Minibinder substitutions against Thermotoga mini-ribonuclease 3

The target is mini-ribonuclease 3 from Thermotoga, and the sequence used may cover only one domain of it. The site is a mostly helical surface where leucine and valine side chains lie among charged residues.

Target sequence: MEKLFRFEAEPEKLPPAVLAYLGDAVLELIFRSRFTGDYRMSVIHERVKEHTSKHGQAWMLENIWNLLDEREQEIVKRAMNSKAAKRHGNDPTYRKSTGFEALIGYLFLKREFDRIEELLRVVMDLESLRKKNPGGSAQE

Starting minibinder, 67 residues: QRSLVRRMKKEEVERLAREYLGDPSLDAELLSRISIGDDHVLVFRIEGRLRTFVFKNSGEPEFRERR

Structure prediction before any mutation:
Amino acid sequence: MEKLFRFEAEPEKLPPAVLAYLGDAVLELIFRSRFTGDYRMSVIHERVKEHTSKHGQAWMLENIWNLLDEREQEIVKRAMNSKAAKRHGNDPTYRKSTGFEALIGYLFLKREFDRIEELLRVVMDLESLRKKNPGGSAQE
Amino acid sequence: QRSLVRRMKKEEVERLAREYLGDPSLDAELLSRISIGDDHVLVFRIEGRLRTFVFKNSGEPEFRERR
């Protein structure tokens, strides 16, 4: 499978818009693959949208920001400040989603797949904990 | 009631993780504290890897690693 992809030794030299374009596809593939077990397309679509929407991606970035090293944070900052990220009325949520996608595209091109998994595992754990405690326990 | 962990210094929280893992010299650095309801999620860098713990702040505080 990996021989179908082009990788890049210095993806930080690519335009942020190119990194985000790739990261969007990588994230879509990851989450679509993750939710195929639901069988029904309406359920699969809803679950994928929770994670690939600008709000979902902005939330993910906010929760992993402190986990990023200096190089990773620089990639995100450059993408958030790019012309492409500011096109939608300088919407902070859209800028964050662009930054998150650029980070994932950057890591993918460097073959840092374990890093992508590590970061996404944290946000998946957080989401799972939120869903398991929506109304509290009946143990009172 | 809000959170003992929220008010604890970084170094104190790192000591709790070392105690839980049974290694007082463990290289553990707290990177993030995240509140979810009454619980706090603590993300550490431990020997170069991210490890996630949940601290439950209900009555008797409970400290557990998320697997």

All structures and binding effects described here are computed predictions, and none comes from experiment.

The starting binder meets the site mainly with its strands. Binder Leu31, Val43 and Leu50 gather around target Leu67, while binder Ile34, Ile36 and Val41 meet target Leu126. Every substitution is in the binder, and each variant is compared with the baseline, meaning the best design so far.

1. The variant has phenylalanine in place of Val54, a strand 3 residue that only grazes target Leu129. Predicted affinity falls, and the starting design remains the baseline. The binder can no longer be placed on the target with confidence, so the ring's contacts are unknown. It may be too bulky for the space valine occupies.

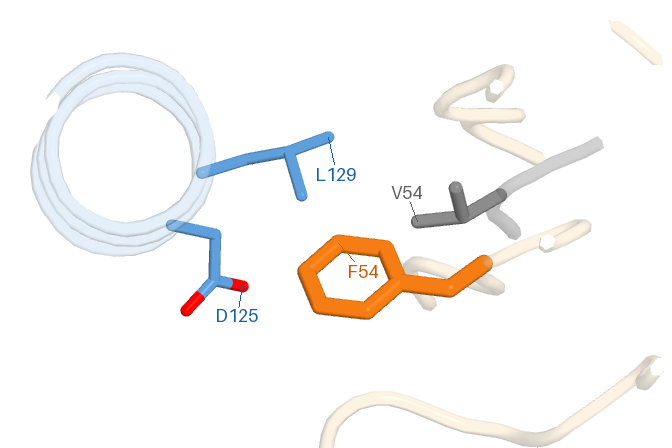
Phenylalanine in place of Val54 near target Asp125 and Leu129, with the old side chain gray, the new one orange and target residues blue. Each close-up shows one of several predicted models, with close polar atoms joined by dashes; the text follows the consensus of the predictions, so the two can differ.

2. Valine goes in place of both Phe63 and Arg66. Phe63, on strand 4, has no steady target contact. The loop residue Arg66 lies against target Asp125 and Leu129, forms a salt bridge with that aspartate, hydrogen-bonds to target Ser128 and sits near the like charge of target Lys132. Predicted affinity is about level, so the baseline stays. Val66 touches only target Asp125, Val63 makes no steady contact, and binder Val41 gains target Leu129. Relief of charge repulsion may offset the lost bonds, though the substitutions are not tested separately.

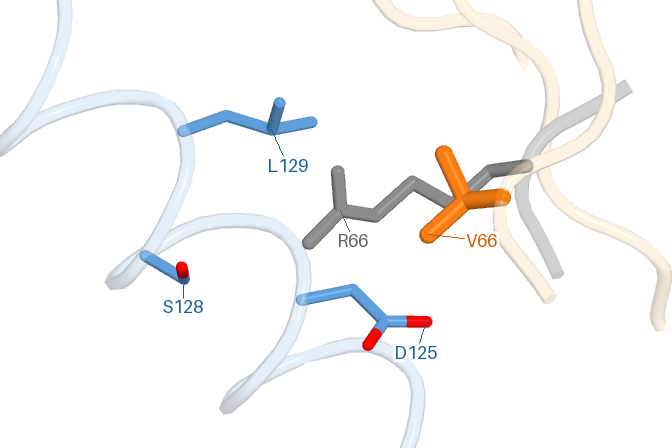
Valine in place of Arg66, with target Asp125, Ser128 and Leu129.

3. Tyrosine stands in place of Arg64, which lies on strand 4 without lasting contact with the target. The variant is expected to be a stronger binder and becomes the baseline. The tyrosine has no steady partner on the target either, so the contacts do not explain the gain.

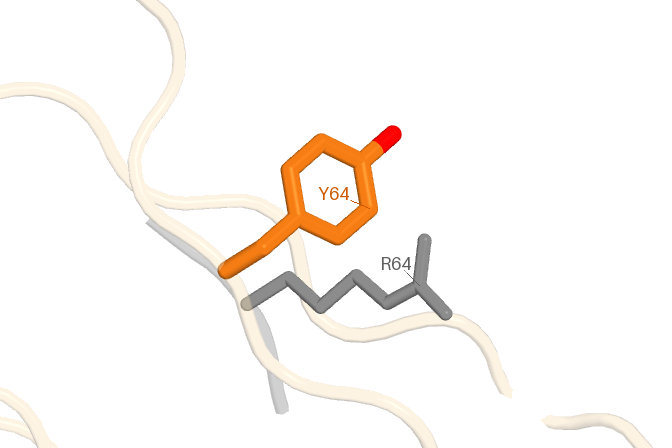
Tyrosine in place of Arg64, with no target residue near enough to draw.

4. Phenylalanine goes in place of both Leu31, on strand 1, and Leu50, on strand 3. Both leucines rest on target Leu67, and Leu50 also meets target Glu118 through packing and a backbone hydrogen bond. Predicted affinity falls sharply, and the pair is dropped. No reliable bound arrangement emerges. The rings plausibly crowd the surface around target Leu67, but neither can be blamed individually.

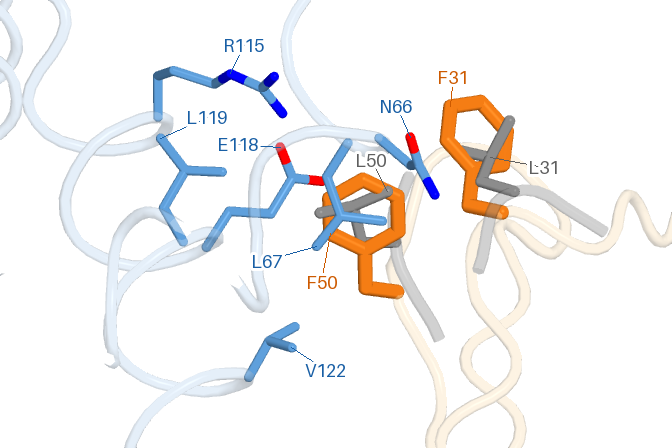
Phenylalanine in place of Leu31 and Leu50, with target residues including Leu67, Glu118 and Val122.

5. This variant carries alanine in place of Ile36, a strand 1 residue that reaches target Leu129, Arg130, Asn133 and Ser137 in the current baseline. The substitution is predicted to be damaging and is not kept. Alanine still touches target Leu129 and Arg130 but loses the others, which suggests that the position needs a longer side chain to cover the end of the helix.

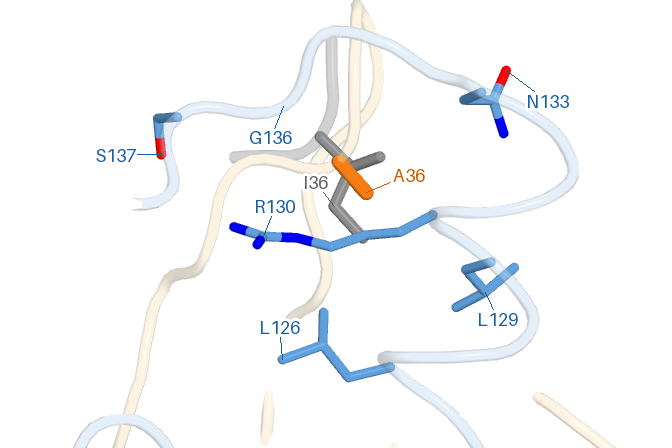
Alanine in place of Ile36, with target Leu129, Arg130, Asn133 and Ser137 among the residues shown.

6. Alanine goes in place of Ile34, which extends from strand 1 to target Leu126 and Gln139. A weaker binder is expected, so isoleucine stays. Alanine holds no steady contact with the target, probably because a lone methyl group cannot reach and bury the hydrophobic side chain of target Leu126.

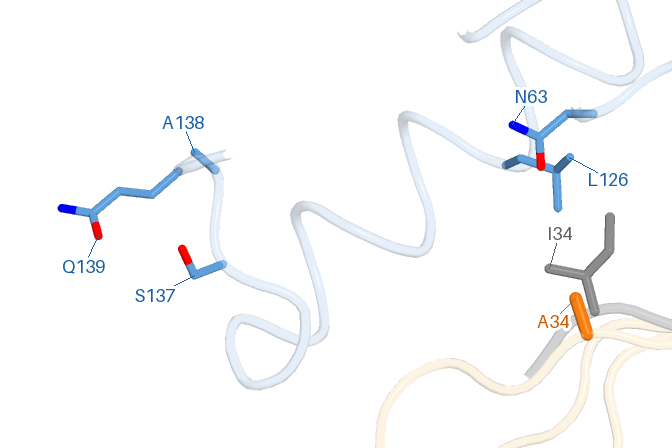
Alanine in place of Ile34, near target Asn63, Leu126 and Gln139.

7. The substitution is proline in place of Ser35 on strand 1. The serine makes a backbone-to-backbone hydrogen bond with target Ala138 and also hydrogen-bonds to target Glu140, both in the C-terminal tail. Proline is predicted to be tolerated, without displacing the baseline. It leans on target Gln139, the serine's bonds disappear, and binder Ile36 loses target Asn133. Those bonds to the tail may contribute little, or the new packing may compensate.

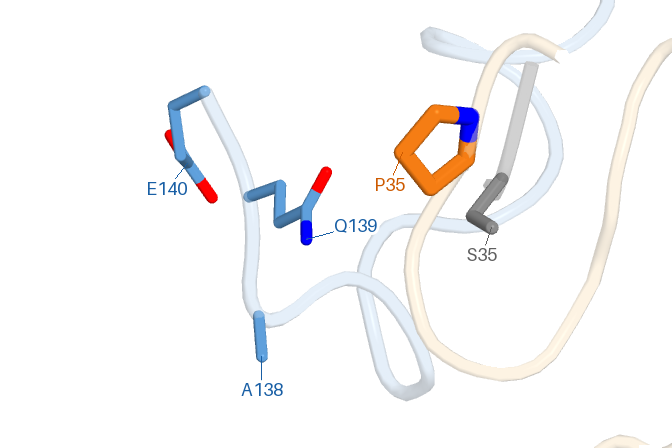
Proline in place of Ser35, with target Ala138, Gln139 and Glu140.

8. Tyrosine is tried in place of Arg66, the loop residue that bonds to target Asp125 and Ser128, touches target Leu129 and lies near target Lys132. Predicted affinity rises, and Tyr66 joins Tyr64 in the baseline. The ring lies against target Asp125 and Leu129 with no salt bridge. It likely removes the repulsion from the lysine while keeping the leucine contact that valine lacks in variant 2.

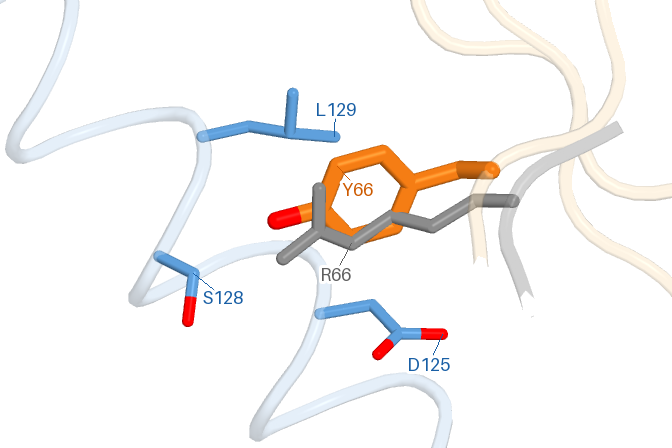
Tyrosine in place of Arg66, with target Asp125, Ser128 and Leu129.

9. Histidine goes in place of Leu50, which now contacts target Leu67, Glu118 and Val122 and keeps its backbone hydrogen bond to the glutamate. The variant is expected to be a much weaker binder and is set aside. Its position on the target is too uncertain to assign contacts. A flat, polar ring is probably a poor match for the aliphatic surface that leucine covers.

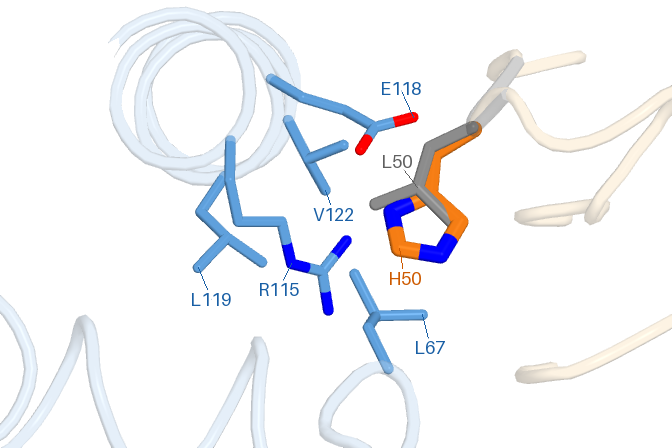
Histidine in place of Leu50, near target Leu67, Glu118 and Val122.

10. The variant combines phenylalanine in place of Arg49 with glutamate in place of Tyr66. Arg49, on strand 3, just brushes target Glu118, while Tyr66 covers target Asp125 and Leu129. Predicted affinity falls steeply, and neither substitution is carried forward. Phe49 stays marginal to the interface, whereas Glu66 loses the leucine and sets a negative charge against the aspartate. That is a plausible cause, although removing Arg49 may also contribute.

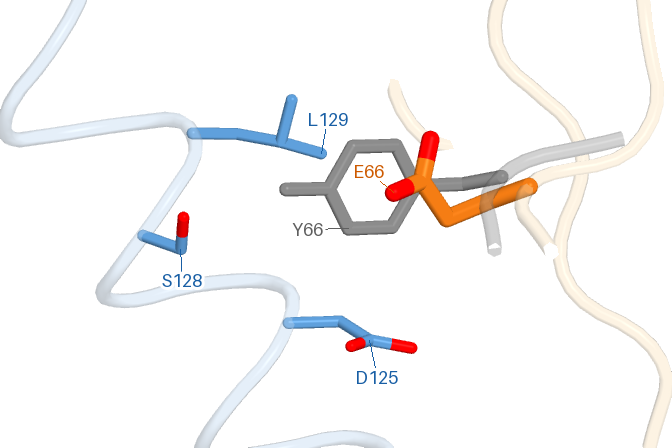
Glutamate in place of Tyr66, with target Asp125, Ser128 and Leu129.

11. Leucine stands in place of Val43, a strand 2 residue seated on target Leu67 and Val122. Predicted affinity hardly moves, and the baseline keeps valine. Leucine touches the same residues. Elsewhere, binder Thr52 gains packing and a hydrogen bond with target Asp125, and binder Tyr66 bonds to target Ser128. There seems to be room for a slightly larger aliphatic group, but the added bonds bring no clear benefit.

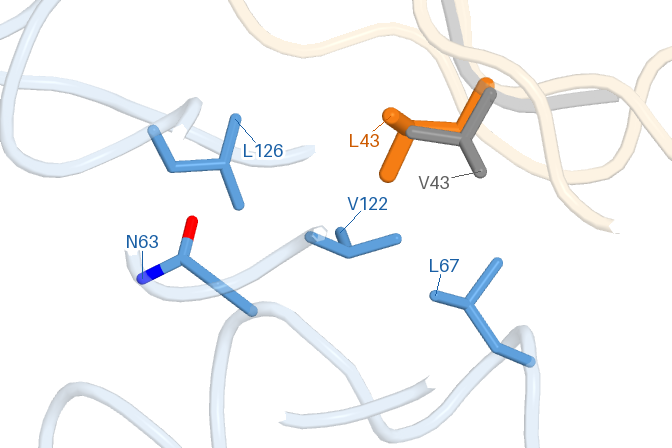
Leucine in place of Val43, with target Asn63, Leu67, Val122 and Leu126.

12. Methionine goes in place of Ile34, whose partners are target Leu126 and Gln139. The substitution is predicted to be tolerated, leaving the baseline as it is. Methionine retains both partners, although binder Val41 loses touch with target Leu126. Taken with the alanine result, this suggests that hydrophobic reach matters more here than exact shape.

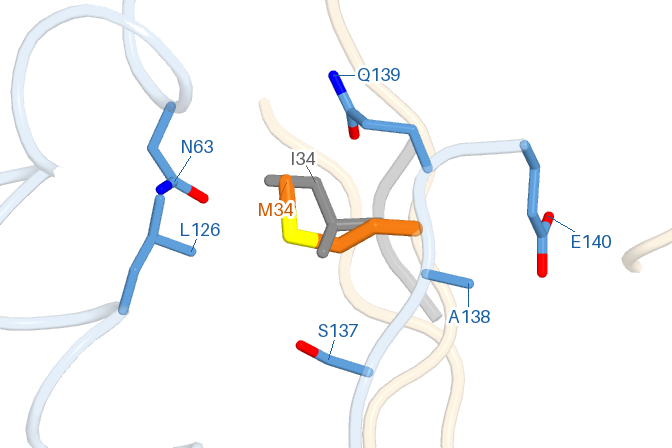
Methionine in place of Ile34, with target residues including Leu126 and Gln139.

13. This variant has lysine in place of Arg33, a strand 1 residue that lies against target Glu140 and pairs with its backbone. Predicted affinity is essentially unchanged, so arginine stays. Lysine preserves both interactions and adds a salt bridge to the same glutamate. An ion pair at the very end of the target chain may be too exposed or mobile to add much.

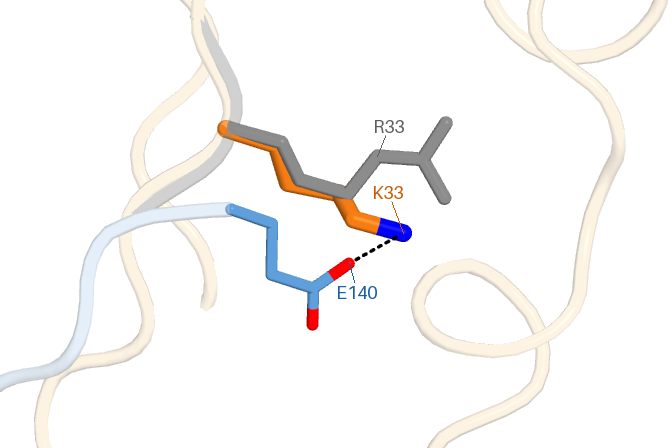
Lysine in place of Arg33, with target Glu140.

14. Arginine goes in place of Ser32, which hydrogen-bonds from strand 1 to target Gln139. Predicted affinity falls, and the serine is retained. Arginine instead touches and hydrogen-bonds to target Asn63, while bringing its positive charge close to target Arg130. That repulsion, perhaps with the loss of the serine's bond, likely outweighs the new contact.

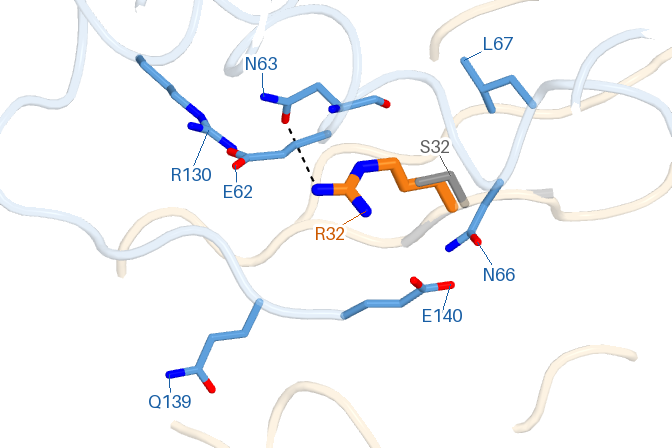
Arginine in place of Ser32, with target residues including Asn63, Arg130 and Gln139.

15. The substitution is glutamate in place of Arg49, which makes only glancing contact with target Glu118. It is predicted to be damaging and is discarded. The new side chain has equally little contact, so packing does not explain the loss. Reversing the charge near an acidic target residue may be unfavorable even at a distance.

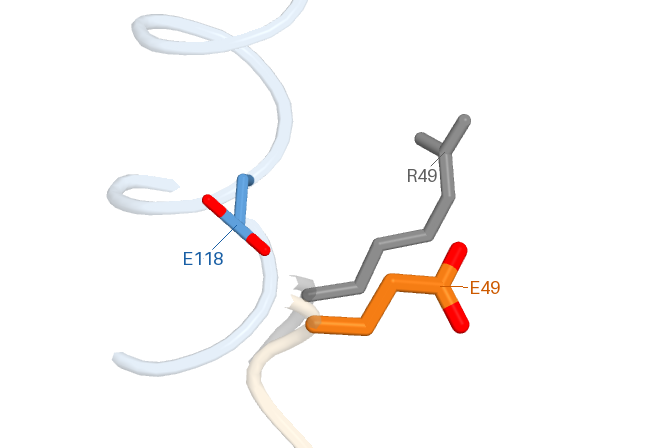
Glutamate in place of Arg49, with target Glu118.

16. Methionine stands in place of Ile36, which in this baseline touches target Leu129, Arg130 and Asn133 and has a backbone hydrogen bond to the asparagine. The variant is expected to bind about as strongly and is not adopted. Methionine covers those residues along with target Leu126 and Ser137 but lacks the hydrogen bond, while binder Leu50 gains a backbone bond to target Arg121. Isoleucine may already supply most of the useful coverage.

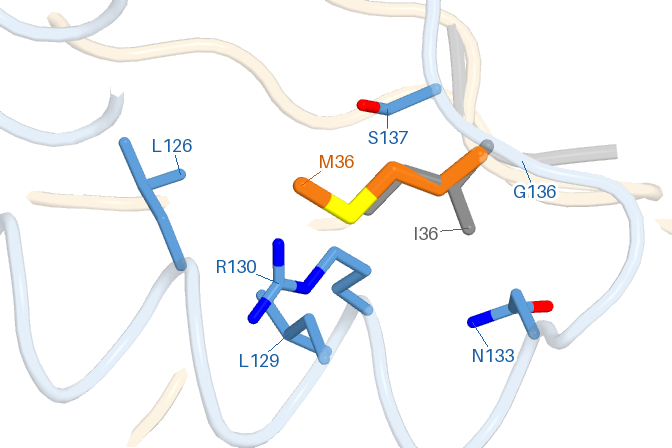
Methionine in place of Ile36, near target Leu126, Leu129, Arg130, Asn133 and Ser137.

17. Valine goes in place of Leu50, the strand 3 residue spanning target Leu67, Glu118 and Val122. The change is predicted to be severely damaging, and leucine remains. Valine keeps the packing and backbone bond with target Glu118 but reaches neither hydrophobic partner. Binder Arg45 also comes near the like charge of target Arg115, and binder Tyr66 bonds to target Ser128. With the ring substitutions, this points to a need for both leucine's length and its aliphatic shape.

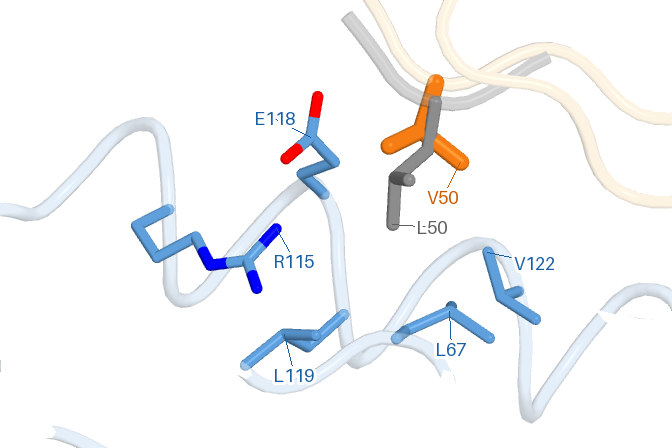
Valine in place of Leu50, near target Leu67, Arg115, Glu118 and Val122.

18. Strand 2 receives alanine in place of Val41 and isoleucine in place of Val43. Val41 contacts target Leu126 and Leu129, and Val43 contacts target Leu67 and Val122. The pair is predicted to be advantageous and enters the baseline. Ala41 only skims valine's partners, while Ile43 keeps those of its predecessor. Binder Thr52 gains packing and a hydrogen bond with target Asp125, and binder Tyr66 bonds to target Ser128. The same gains appear without benefit in variant 11, so they are not a sufficient explanation. Redistributing bulk may seat the sheet better, but neither substitution can be credited alone.

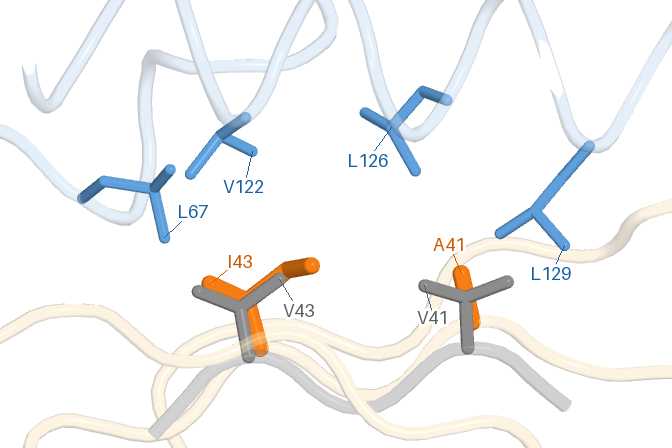
Alanine in place of Val41 and isoleucine in place of Val43, with target Leu67, Val122, Leu126 and Leu129.

The best design overall is variant 18, which carries Ala41, Ile43, Tyr64 and Tyr66. It is expected to be a much stronger binder than the starting design, and its interface is modelled with confidence.

Final sequence: QRSLVRRMKKEEVERLAREYLGDPSLDAELLSRISIGDDHALIFRIEGRLRTFVFKNSGEPEFYEYR

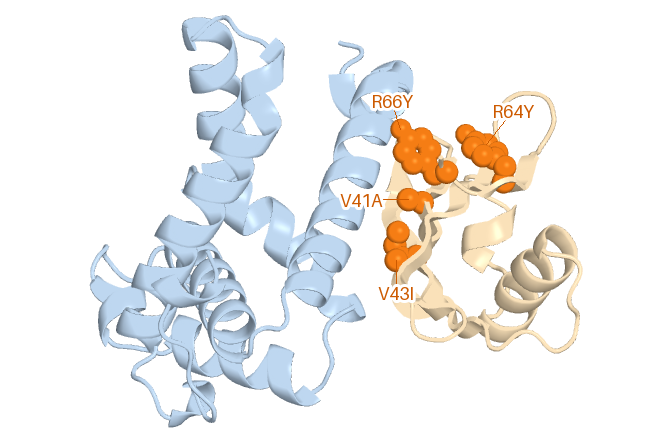
The final complex, with the target pale blue, the binder pale orange and the side chains that differ from the start as orange spheres.

The predictions favor a sheet that lays aliphatic side chains along the target's helices. Binder Leu31, Ile43 and Leu50 cover target Leu67, and the latter two also cover target Val122. Position 50 appears especially demanding, with leucine preferred and backbone hydrogen bonds made to target Glu118 and Arg121. Binder positions 34 and 36 need the reach of isoleucine or methionine toward the target stretch from Leu126 to Asn133, and valine suits position 54 beside target Leu129. Alanine at binder position 41 is supported only in combination with Ile43.

Around this core, binder Thr52 hydrogen-bonds to target Asp125, and an uncharged tyrosine at position 66 is favored over target Asp125, Ser128 and Leu129. Binder Tyr64 is also favored, for no evident reason at the interface, whereas an added salt bridge to the target's tail offers little. On the binder, the predictions argue against shortening residues 34, 36 or 50, against histidine at 50, and against phenylalanine at 54 or at 31 and 50 together. They also disfavor charges that match a nearby target charge, as with arginine at 32, glutamate at 49 and probably glutamate at 66.